# Substitutions in a minibinder against a VOC domain-containing protein

The target was a VOC domain-containing protein from Pseudomonadota.

Target sequence: MFSHVCMGVTDVERAFAFYAPLMEALRLDLKFRDPHGWTGWKPAGAPRPLFLIGRPFDGAPHAPGNGQMTAFLAADRATVDRVYALALRAGGASEGAPGLRPHYHPDYYGAYFRDLDGNKLCVCCHEPA

Starting binder sequence: MKVVTSKEELKKELEKFLEELKTEKVKKRFREFMEKILKDKSDSFDVFLRKTENDVLNLVVIDEEGKIYFASYNLNKPDELKLKIFK

Here is the predicted structure of the unmutated complex.
Amino acid sequence: MFSHVCMGVTDVERAFAFYAPLMEALRLDLKFRDPHGWTGWKPAGAPRPLFLIGRPFDGAPHAPGNGQMTAFLAADRATVDRVYALALRAGGASEGAPGLRPHYHPDYYGAYFRDLDGNKLCVCCHEPA
Amino acid sequence: MKVVTSKEELKKELEKFLEELKTEKVKKRFREFMEKILKDKSDSFDVFLRKTENDVLNLVVIDEEGKIYFASYNLNKPDELKLKIFK
């Protein structure tokens, strides 16, 4: 479906320290790290999609897009819980603790948070417990 | 990411990074950085240590208060070591 998703960050090293533990918990492999601008993760055993972080192309400070959110699939509810906890520990801000959201569907279990640049993220599992 | 609960375990993880450094210049800098990490008063740490497909080795150590020690080393640029601490 997607080839890649790019997320703008202000400080690539600080953002790497935030995202790397989260990506590992989601079983996303660190593919490359370019100190000039781009760091990328991919699914274990597949080449795509890539999740990329980097500085905005024009060199301006990053501003998060209004109404944008990137959601990651977790294999189980325990992974949702762990990713949320890691994000908050690394300085992220809660936008909704892990839990069922039955108005989406009966098994939807999700958590929401912002990274250090204000980018909104979701981690969710669609499988029954 | 590995949870370590003793300074002995922490030191062993840090030594894995040290062993990959190719010059005494960067080894000396990292040993000084290790001393800072080992003086941290936390009882447990989260440790991330992974190498990319393009040979960049990355270390993240997070203490109980969320303080982050970061190291990055490109194996193809043997005298360049990046070290940072974030609160």
């Amino acid at each position: 479906m997607f080839s890649h998703v790019c997320m703008g960050v202000t400080d690539v090293e600080r953002a790497f320290a935030f995202y790397a533990p989260l990506m590992e918990a989601l079983r996303l492999d660190l593919k490359f790290r370019d100190p000039h601008g781009w760091t990328g993760w991919k699914p274990a055993g597949a080449p795509r999609p890539l999740f990329l972080i980097g500085r905005p192309f024009d060199g301006a400070p990053h501003a998060p897009g209004n109404g944008q959110m990137t959601a990651f699939l977790a294999a189980d509810r325990a992974t949702v819980d762990r990713v949320y906890a890691l994000a908050l520990r690394a300085g992220g801000a809660s936008e909704g603790a892990p839990g069922l959201r039955p108005h989406y569907h009966p098994d939807y279990y999700g958590a929401y948070f912002r990274d250090l640049d204000g980018n909104k993220l979701c981690v969710c599992c669609h499988e029954p417990a | 990411m590995k949870v370590v609960t003793s300074k002995e375990e922490l030191k062993k993880e840090l030594e894995k990074f040290l062993e990959e450094l190719k010059t005494e210049k960067v080894k000396k800098r990292f040993r000084e950085f290790m001393e800072k990490i080992l003086k941290d008063k936390s009882d447990s740490f989260d440790v991330f240590l992974r190498k990319t497909e393009n040979d960049v080795l990355n270390l993240v150590v997070i203490d109980e208060e969320g303080k982050i020690y970061f190291a990055s080393y490109n194996l193809n640029k043997p005298d360049e070591l990046k070290l940072k601490i974030f609160k």

Every structure and binding outcome described here was computed rather than measured.

## Round 1

The first substitution was E to K at position 53, in a binder loop. The starting design had no reliable placement on the target, so E53 had no assignable partners. The variant ranked lower and was dropped. It could not be placed either, so no contact explained the cost of reversing this charge.

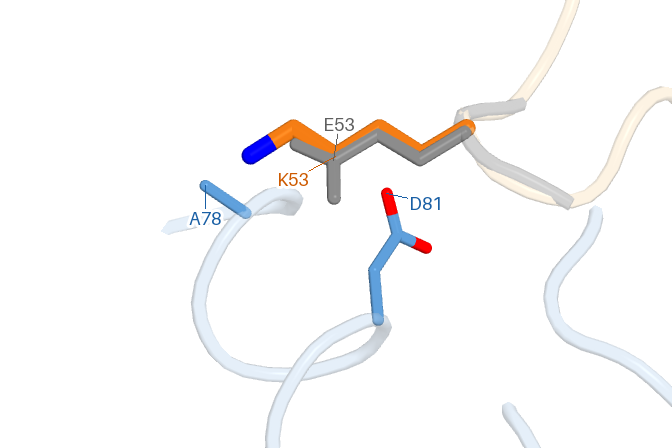
E to K at position 53 near target A78 and D81, with the old binder laid onto the new pose, the old side chain gray, the new one orange and target residues blue. Dashes in these pictures mark polar contacts in a single prediction; the text goes by what most predictions agree on, which may be fewer bonds.

## Round 2

This round combined F to V at position 48 in strand 2, N to E at position 54 in a loop, and V to Q at position 56 in strand 3, all without known contacts. Predicted affinity decreased, and the start remained the parent sequence. The binder still lacked a dependable pose, leaving the cause open.

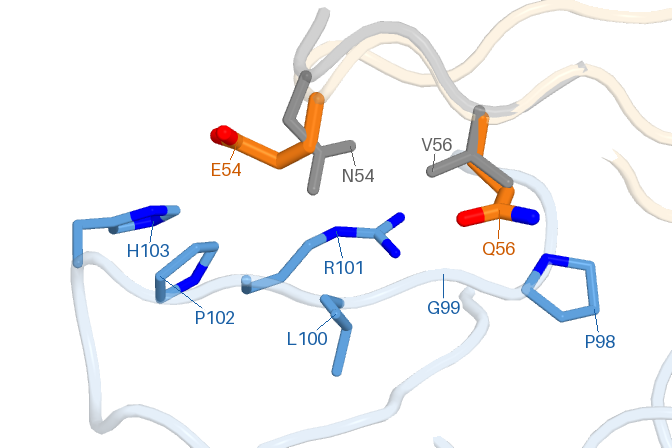
N to E at position 54 and V to Q at position 56 near target P98 through H103, with the old binder overlaid on the new pose.

## Round 3

Next came R to Y at position 50 in strand 2, N to Q at loop position 54, and S to Y at position 72 in strand 4, again with no established partners. The predicted effect was negative, and none was kept. With the placement still uncertain, no structural reason could be given.

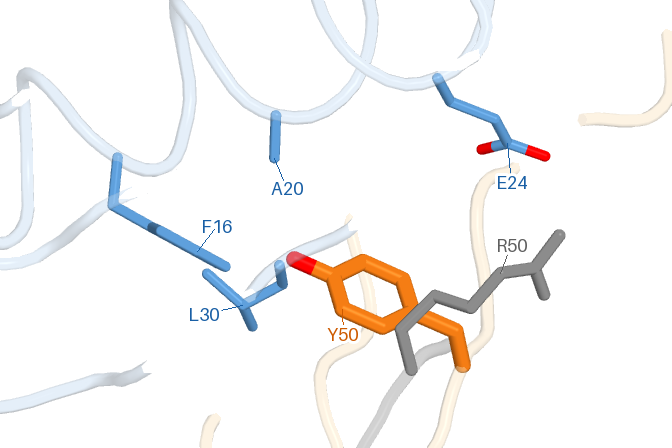
R to Y at position 50, with target F16, A20, E24 and L30.

## Round 4

The substitutions were D to V at position 46 in strand 2 and F to Y at position 70 in strand 4. Neither old residue had a defined partner. Predicted affinity increased greatly, and this variant became the parent sequence.

The binder now adopted a well-defined pose. Its V46 rested against target L86 and R89, while its Y70 lay against target E13, F16 and R33 and hydrogen bonded to E13 and R33. Valine favors strands and probably suited the leucine surface better than a charged aspartate, while tyrosine added a hydroxyl for polar partners. Neither substitution was tested alone.

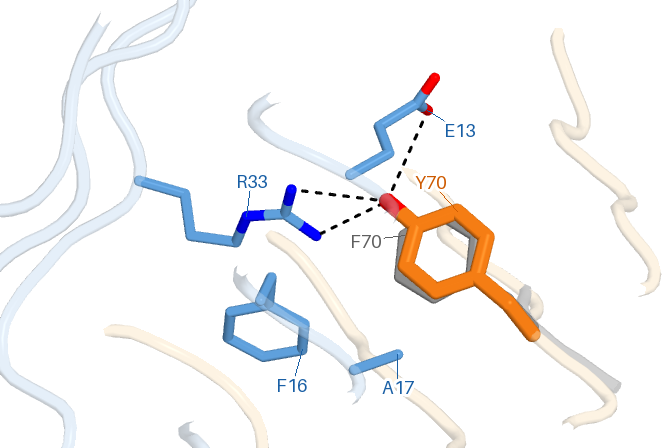
F to Y at position 70, with target E13, F16, A17 and R33.

## Round 5

R to D at position 50 was paired with V to W at position 56. Binder R50 had formed a salt bridge with target E24, and binder V56 had touched target R33. The variant was predicted to bind far more weakly and was discarded.

D50 only grazed target L30, while W56 contacted target R33 and P35 and hydrogen bonded to the R33 backbone. Among shifts elsewhere, binder E53 lost its backbone hydrogen bond with target K31. Placing an acid near target E24 plausibly outweighed the new contacts, although the bulky tryptophan may have contributed.

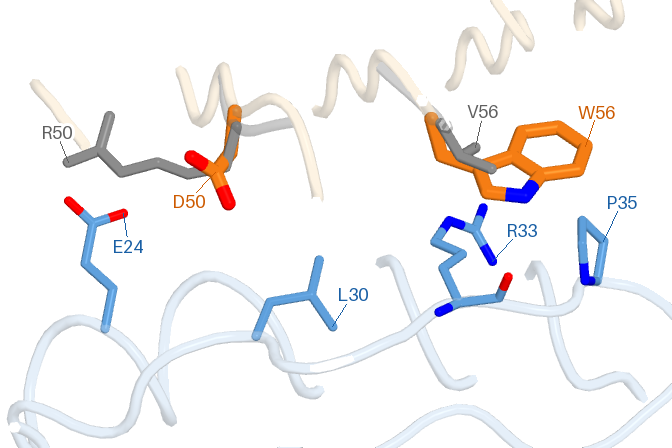
V to W at position 56 and R to D at position 50, with target E24, L30, R33 and P35.

## Round 6

A single substitution, F to Y at position 48, altered a ring that lay against target F16, A20, P21, E24 and L30. The variant ranked higher and became the parent sequence.

Y48 kept those contacts except the one with target L30. Its hydroxyl may have suited the polar edge of this largely nonpolar helical patch, but no new hydrogen bond appeared to explain the gain.

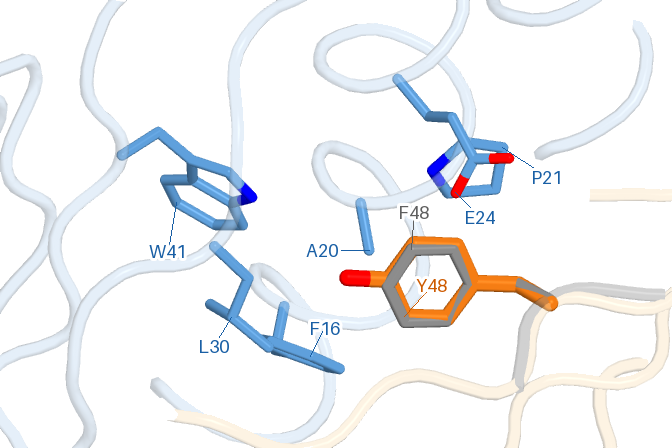
F to Y at position 48, with target F16, A20, P21, E24, L30 and W41.

## Round 7

F to L at position 86 changed a strand 5 residue that had leaned on target E13 and R14. Predicted affinity decreased, so phenylalanine stayed. L86 reached only target R14, suggesting that the broad ring was better able to span both long side chains.

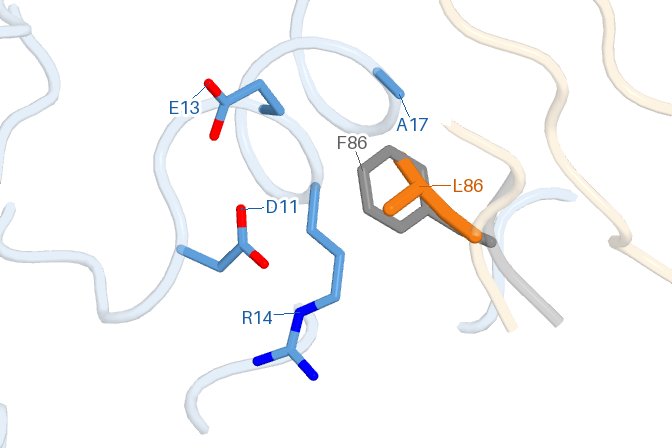
F to L at position 86, with target D11, E13, R14 and A17.

## Round 8

This round introduced R to K at position 50, T to S at position 52 in strand 2, and N to D at position 54. R50 had paired with target E24, and T52 had touched target L30 through R33. N54 had contacted target F32 and hydrogen bonded to the target's R33 backbone. The variant was predicted to bind more tightly, and all three were carried forward.

K50 preserved the salt bridge, and the smaller S52 touched only target L30 and F32. D54 kept the asparagine's interactions and added packing against target R33, while binder E53 settled against target K31. An acid near the target's R33 may have helped, but no substitution could be credited separately.

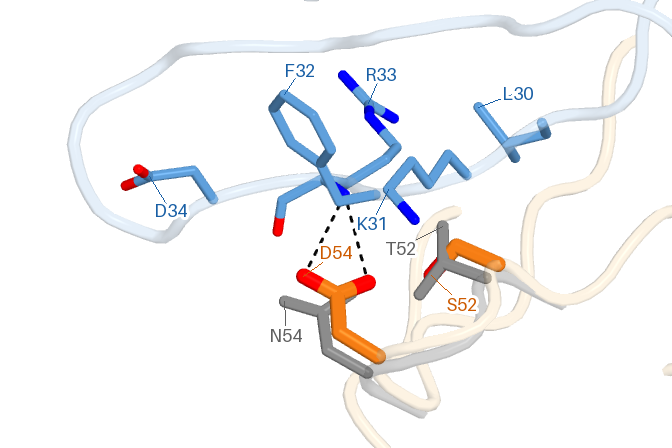
T to S at position 52 and N to D at position 54, with target L30 through D34.

## Round 9

E to Y at position 53 came with K to D at position 87, the binder's last residue. E53 had engaged target K31 through packing, a salt bridge and a backbone hydrogen bond, while K87 had no lasting partner. Predicted affinity was essentially unchanged, and the parent sequence was retained.

Y53 hydrogen bonded to target D29, touched target D29, K31 and K42, and paired its backbone with target L30 and K31. Binder D87 stayed unengaged. The tyrosine's contacts may have compensated for the lost salt bridge.

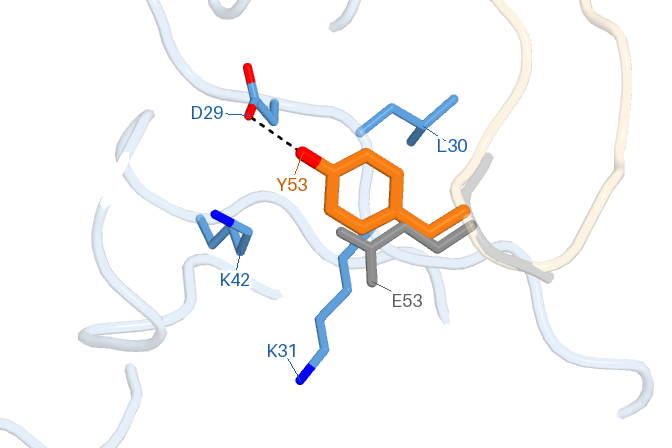
E to Y at position 53, with target D29, L30, K31 and K42.

## Round 10

The substitutions were N to Y at position 58 in strand 3 and S to Q at position 72. N58 had touched target F16 and hydrogen bonded to target R33, which binder S72 only brushed. The pair ranked lower and was set aside.

Y58 contacted target F16 and R33 without the hydrogen bond, and Q72 scarcely reached target E13 and R33. Binder K50 lost its salt bridge and binder E53 its backbone bond, suggesting that the larger side chains disturbed the neighboring strand and loop.

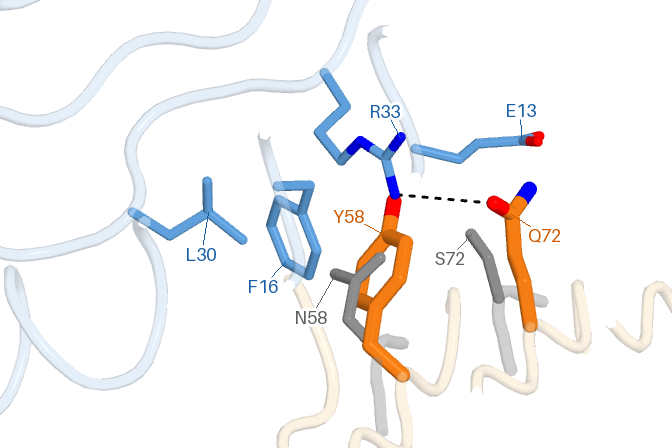
N to Y at position 58 and S to Q at position 72, with target E13, F16, L30 and R33.

## Round 11

E to D at position 53 and N to G at position 58 changed the binder's partner for target K31 and its partner for target F16 and R33, respectively. The predicted effect was negative, leaving the parent sequence in place.

D53 kept the packing and backbone bond with target K31 but lost the salt bridge, and G58 hardly met target R33. Shortening these side chains probably cost more than new hydrogen bonds from binder Y70 and S72 returned. Glycine may also have loosened the strand.

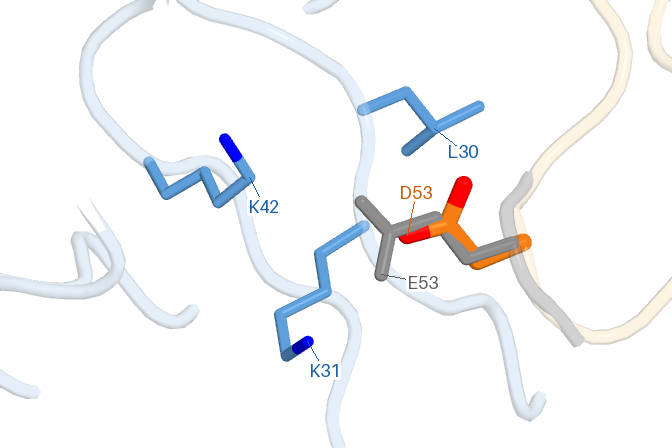
E to D at position 53, with target L30, K31 and K42.

## Round 12

This round combined N to M at position 58, S to A at position 72, and K to Y at position 82 in strand 5. N58 had hydrogen bonded to target R33, S72 had skimmed it, and K82 had formed a salt bridge with target E13. Predicted affinity decreased sharply, and none was kept.

M58 lay against target F16, L30 and R33, A72 remained marginal, and Y82 touched target E13. Binder S52 lost its packing and binder E53 its backbone bond. Nonpolar contact seemed a poor replacement for polar interactions with these charged target residues.

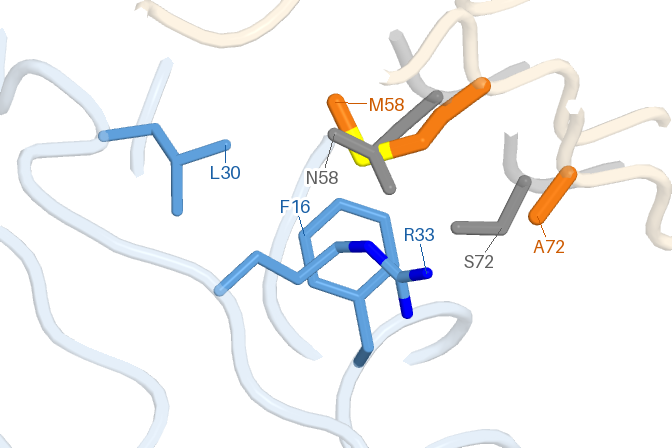
N to M at position 58 and S to A at position 72, with target F16, L30 and R33.

## Round 13

Y to K at position 48 accompanied S to E at position 52 and E to Q at position 53. Y48 had covered target F16, A20, P21 and E24, S52 had touched target L30 and F32, and E53 had paired with target K31. The variant ranked far lower and was dropped.

No reliable pose remained. Putting charges against largely nonpolar patches was a plausible cause, although the individual effects could not be separated.

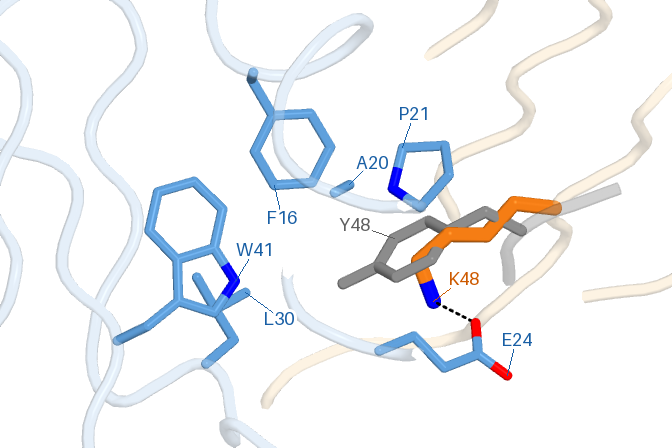
Y to K at position 48, with target F16, A20, P21, E24, L30 and W41.

## Round 14

Next came K to L at position 51 in strand 2, D to Y at position 63 in strand 3, and F to R at position 86. K51 had grazed target L30, the D63 backbone had hydrogen bonded to target R89, and F86 had rested on target E13 and R14. The predicted effect was strongly negative, so the parent sequence stood.

The binder could no longer be placed with confidence. Its R86 might have been repelled by target R14, but no contacts were available to support this.

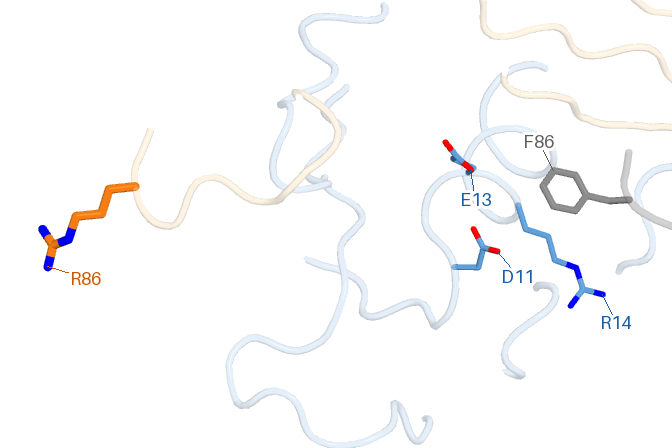
F to R at position 86 near target D11, E13 and R14, with the variant overlaid on the earlier pose.

## Round 15

E to D at loop position 64 was paired with Y to E at position 70. E64 had only brushed target R89, whereas Y70 had contacted target E13 and F16 and hydrogen bonded to target R33. Predicted to bind much more weakly, the variant was discarded.

D64 had no stable partner, and E70 made only glancing contact with target A97. The binder's E53 and K82 also lost their salt bridges. Removing the ring and bringing an acid toward target E13 probably displaced the binder.

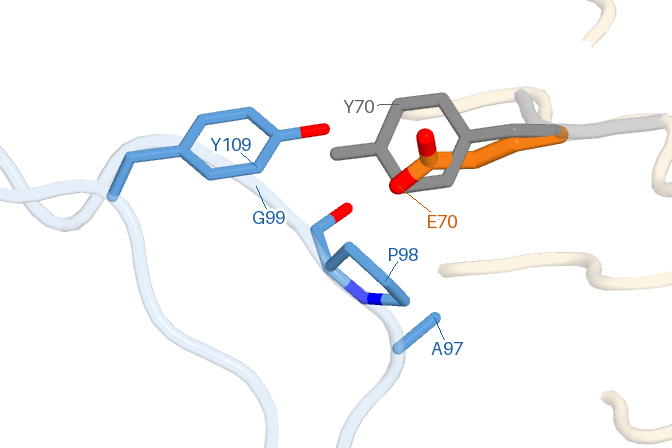
Y to E at position 70 near target A97, P98, G99 and Y109, with the old binder overlaid on the new pose.

## Round 16

M to Q at position 1 changed a loop residue that had touched target L86 and hydrogen bonded through its backbone to target E24. The variant ranked about level with the parent sequence and was not adopted. Q1 kept both interactions and also reached target P21, suggesting that methionine itself was not essential.

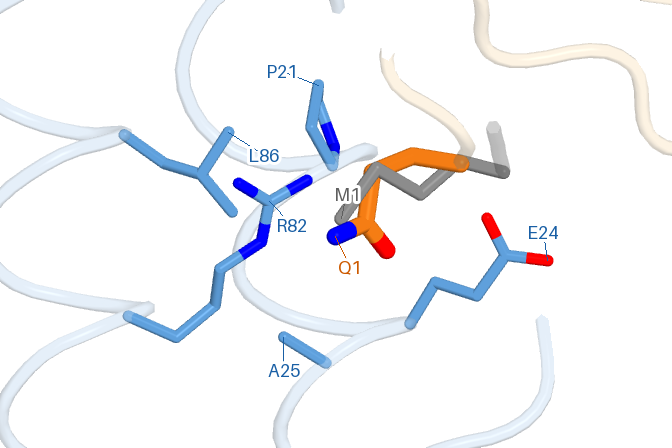
M to Q at position 1, with target P21, E24, A25, R82 and L86.

## Round 17

This round combined M to H at position 1, V to F at position 60 in strand 3, and D to W at position 63. M1 had contacted target E24 and L86, V60 had sat against target F16 and A17, and the D63 backbone had bonded to target R89. Predicted affinity decreased greatly, and the substitutions were dropped.

The variant had no dependable pose. Phenylalanine may have been too large for the space at position 60, but either accompanying substitution could also have been responsible.

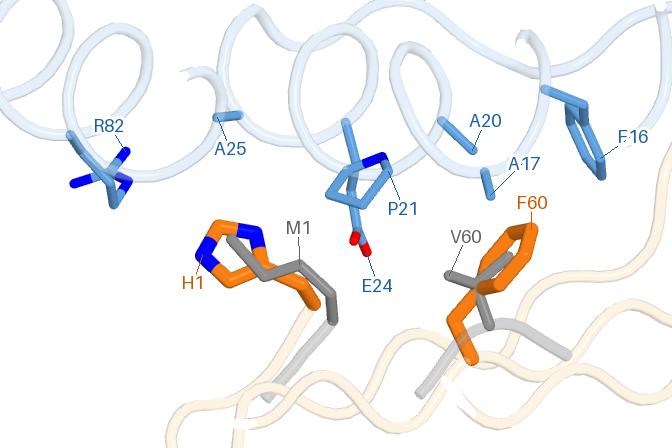
M to H at position 1 and V to F at position 60, with target F16, A17, A20, P21, E24, A25 and R82.

## What the predictions favored

The best design came from round 8 and ranked far higher than the start. It carried V46 and Y70 from round 4, Y48 from round 6, and K50, S52 and D54 from round 8.

Final binder sequence: MKVVTSKEELKKELEKFLEELKTEKVKKRFREFMEKILKDKSDSFVVYLKKSEDDVLNLVVIDEEGKIYYASYNLNKPDELKLKIFK

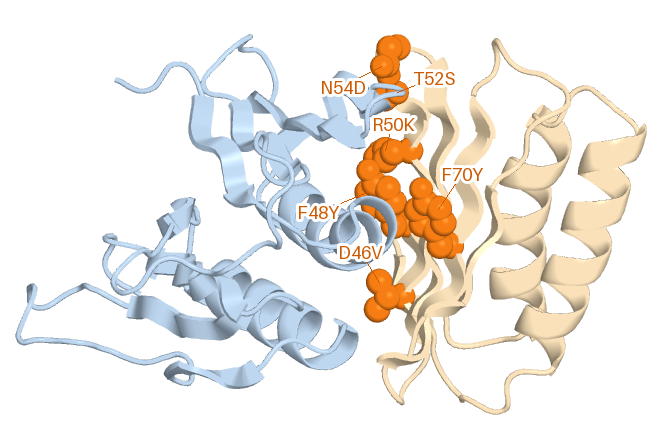
The whole final complex, with the target pale blue, the binder pale orange and side chains that differ from the start as orange spheres.

The predictions favored a binder sheet presenting aromatic and compact nonpolar side chains to the target's helices. Binder Y48 covered target F16, A20 and P21, binder Y70 linked target E13, F16 and R33, and binder F86 spanned target E13 and R14. Binder V46, V60, I62 and I68 supplied packing around target A17, L86, R89 and A90. Single substitutions supported tyrosine over phenylalanine at position 48 and phenylalanine over leucine at position 86; the other preferences were inferred from combinations or contacts.

Around this core, the predictions favored complementary polar groups: a positive residue at position 50 for target E24, lysines at 82 and 84 for target E13, and asparagine at 58 and aspartate at 54 for target R33. A small residue at 52 fitted against target L30 and F32, while position 53 accepted glutamate or tyrosine with its backbone paired to target K31.

They disfavored combinations that put acids at binder positions 50 or 70, charges at 48, 52 or 86, or large rings at 56, 60 or 63, as well as those that gave up the polar interactions of binder N58 and K82.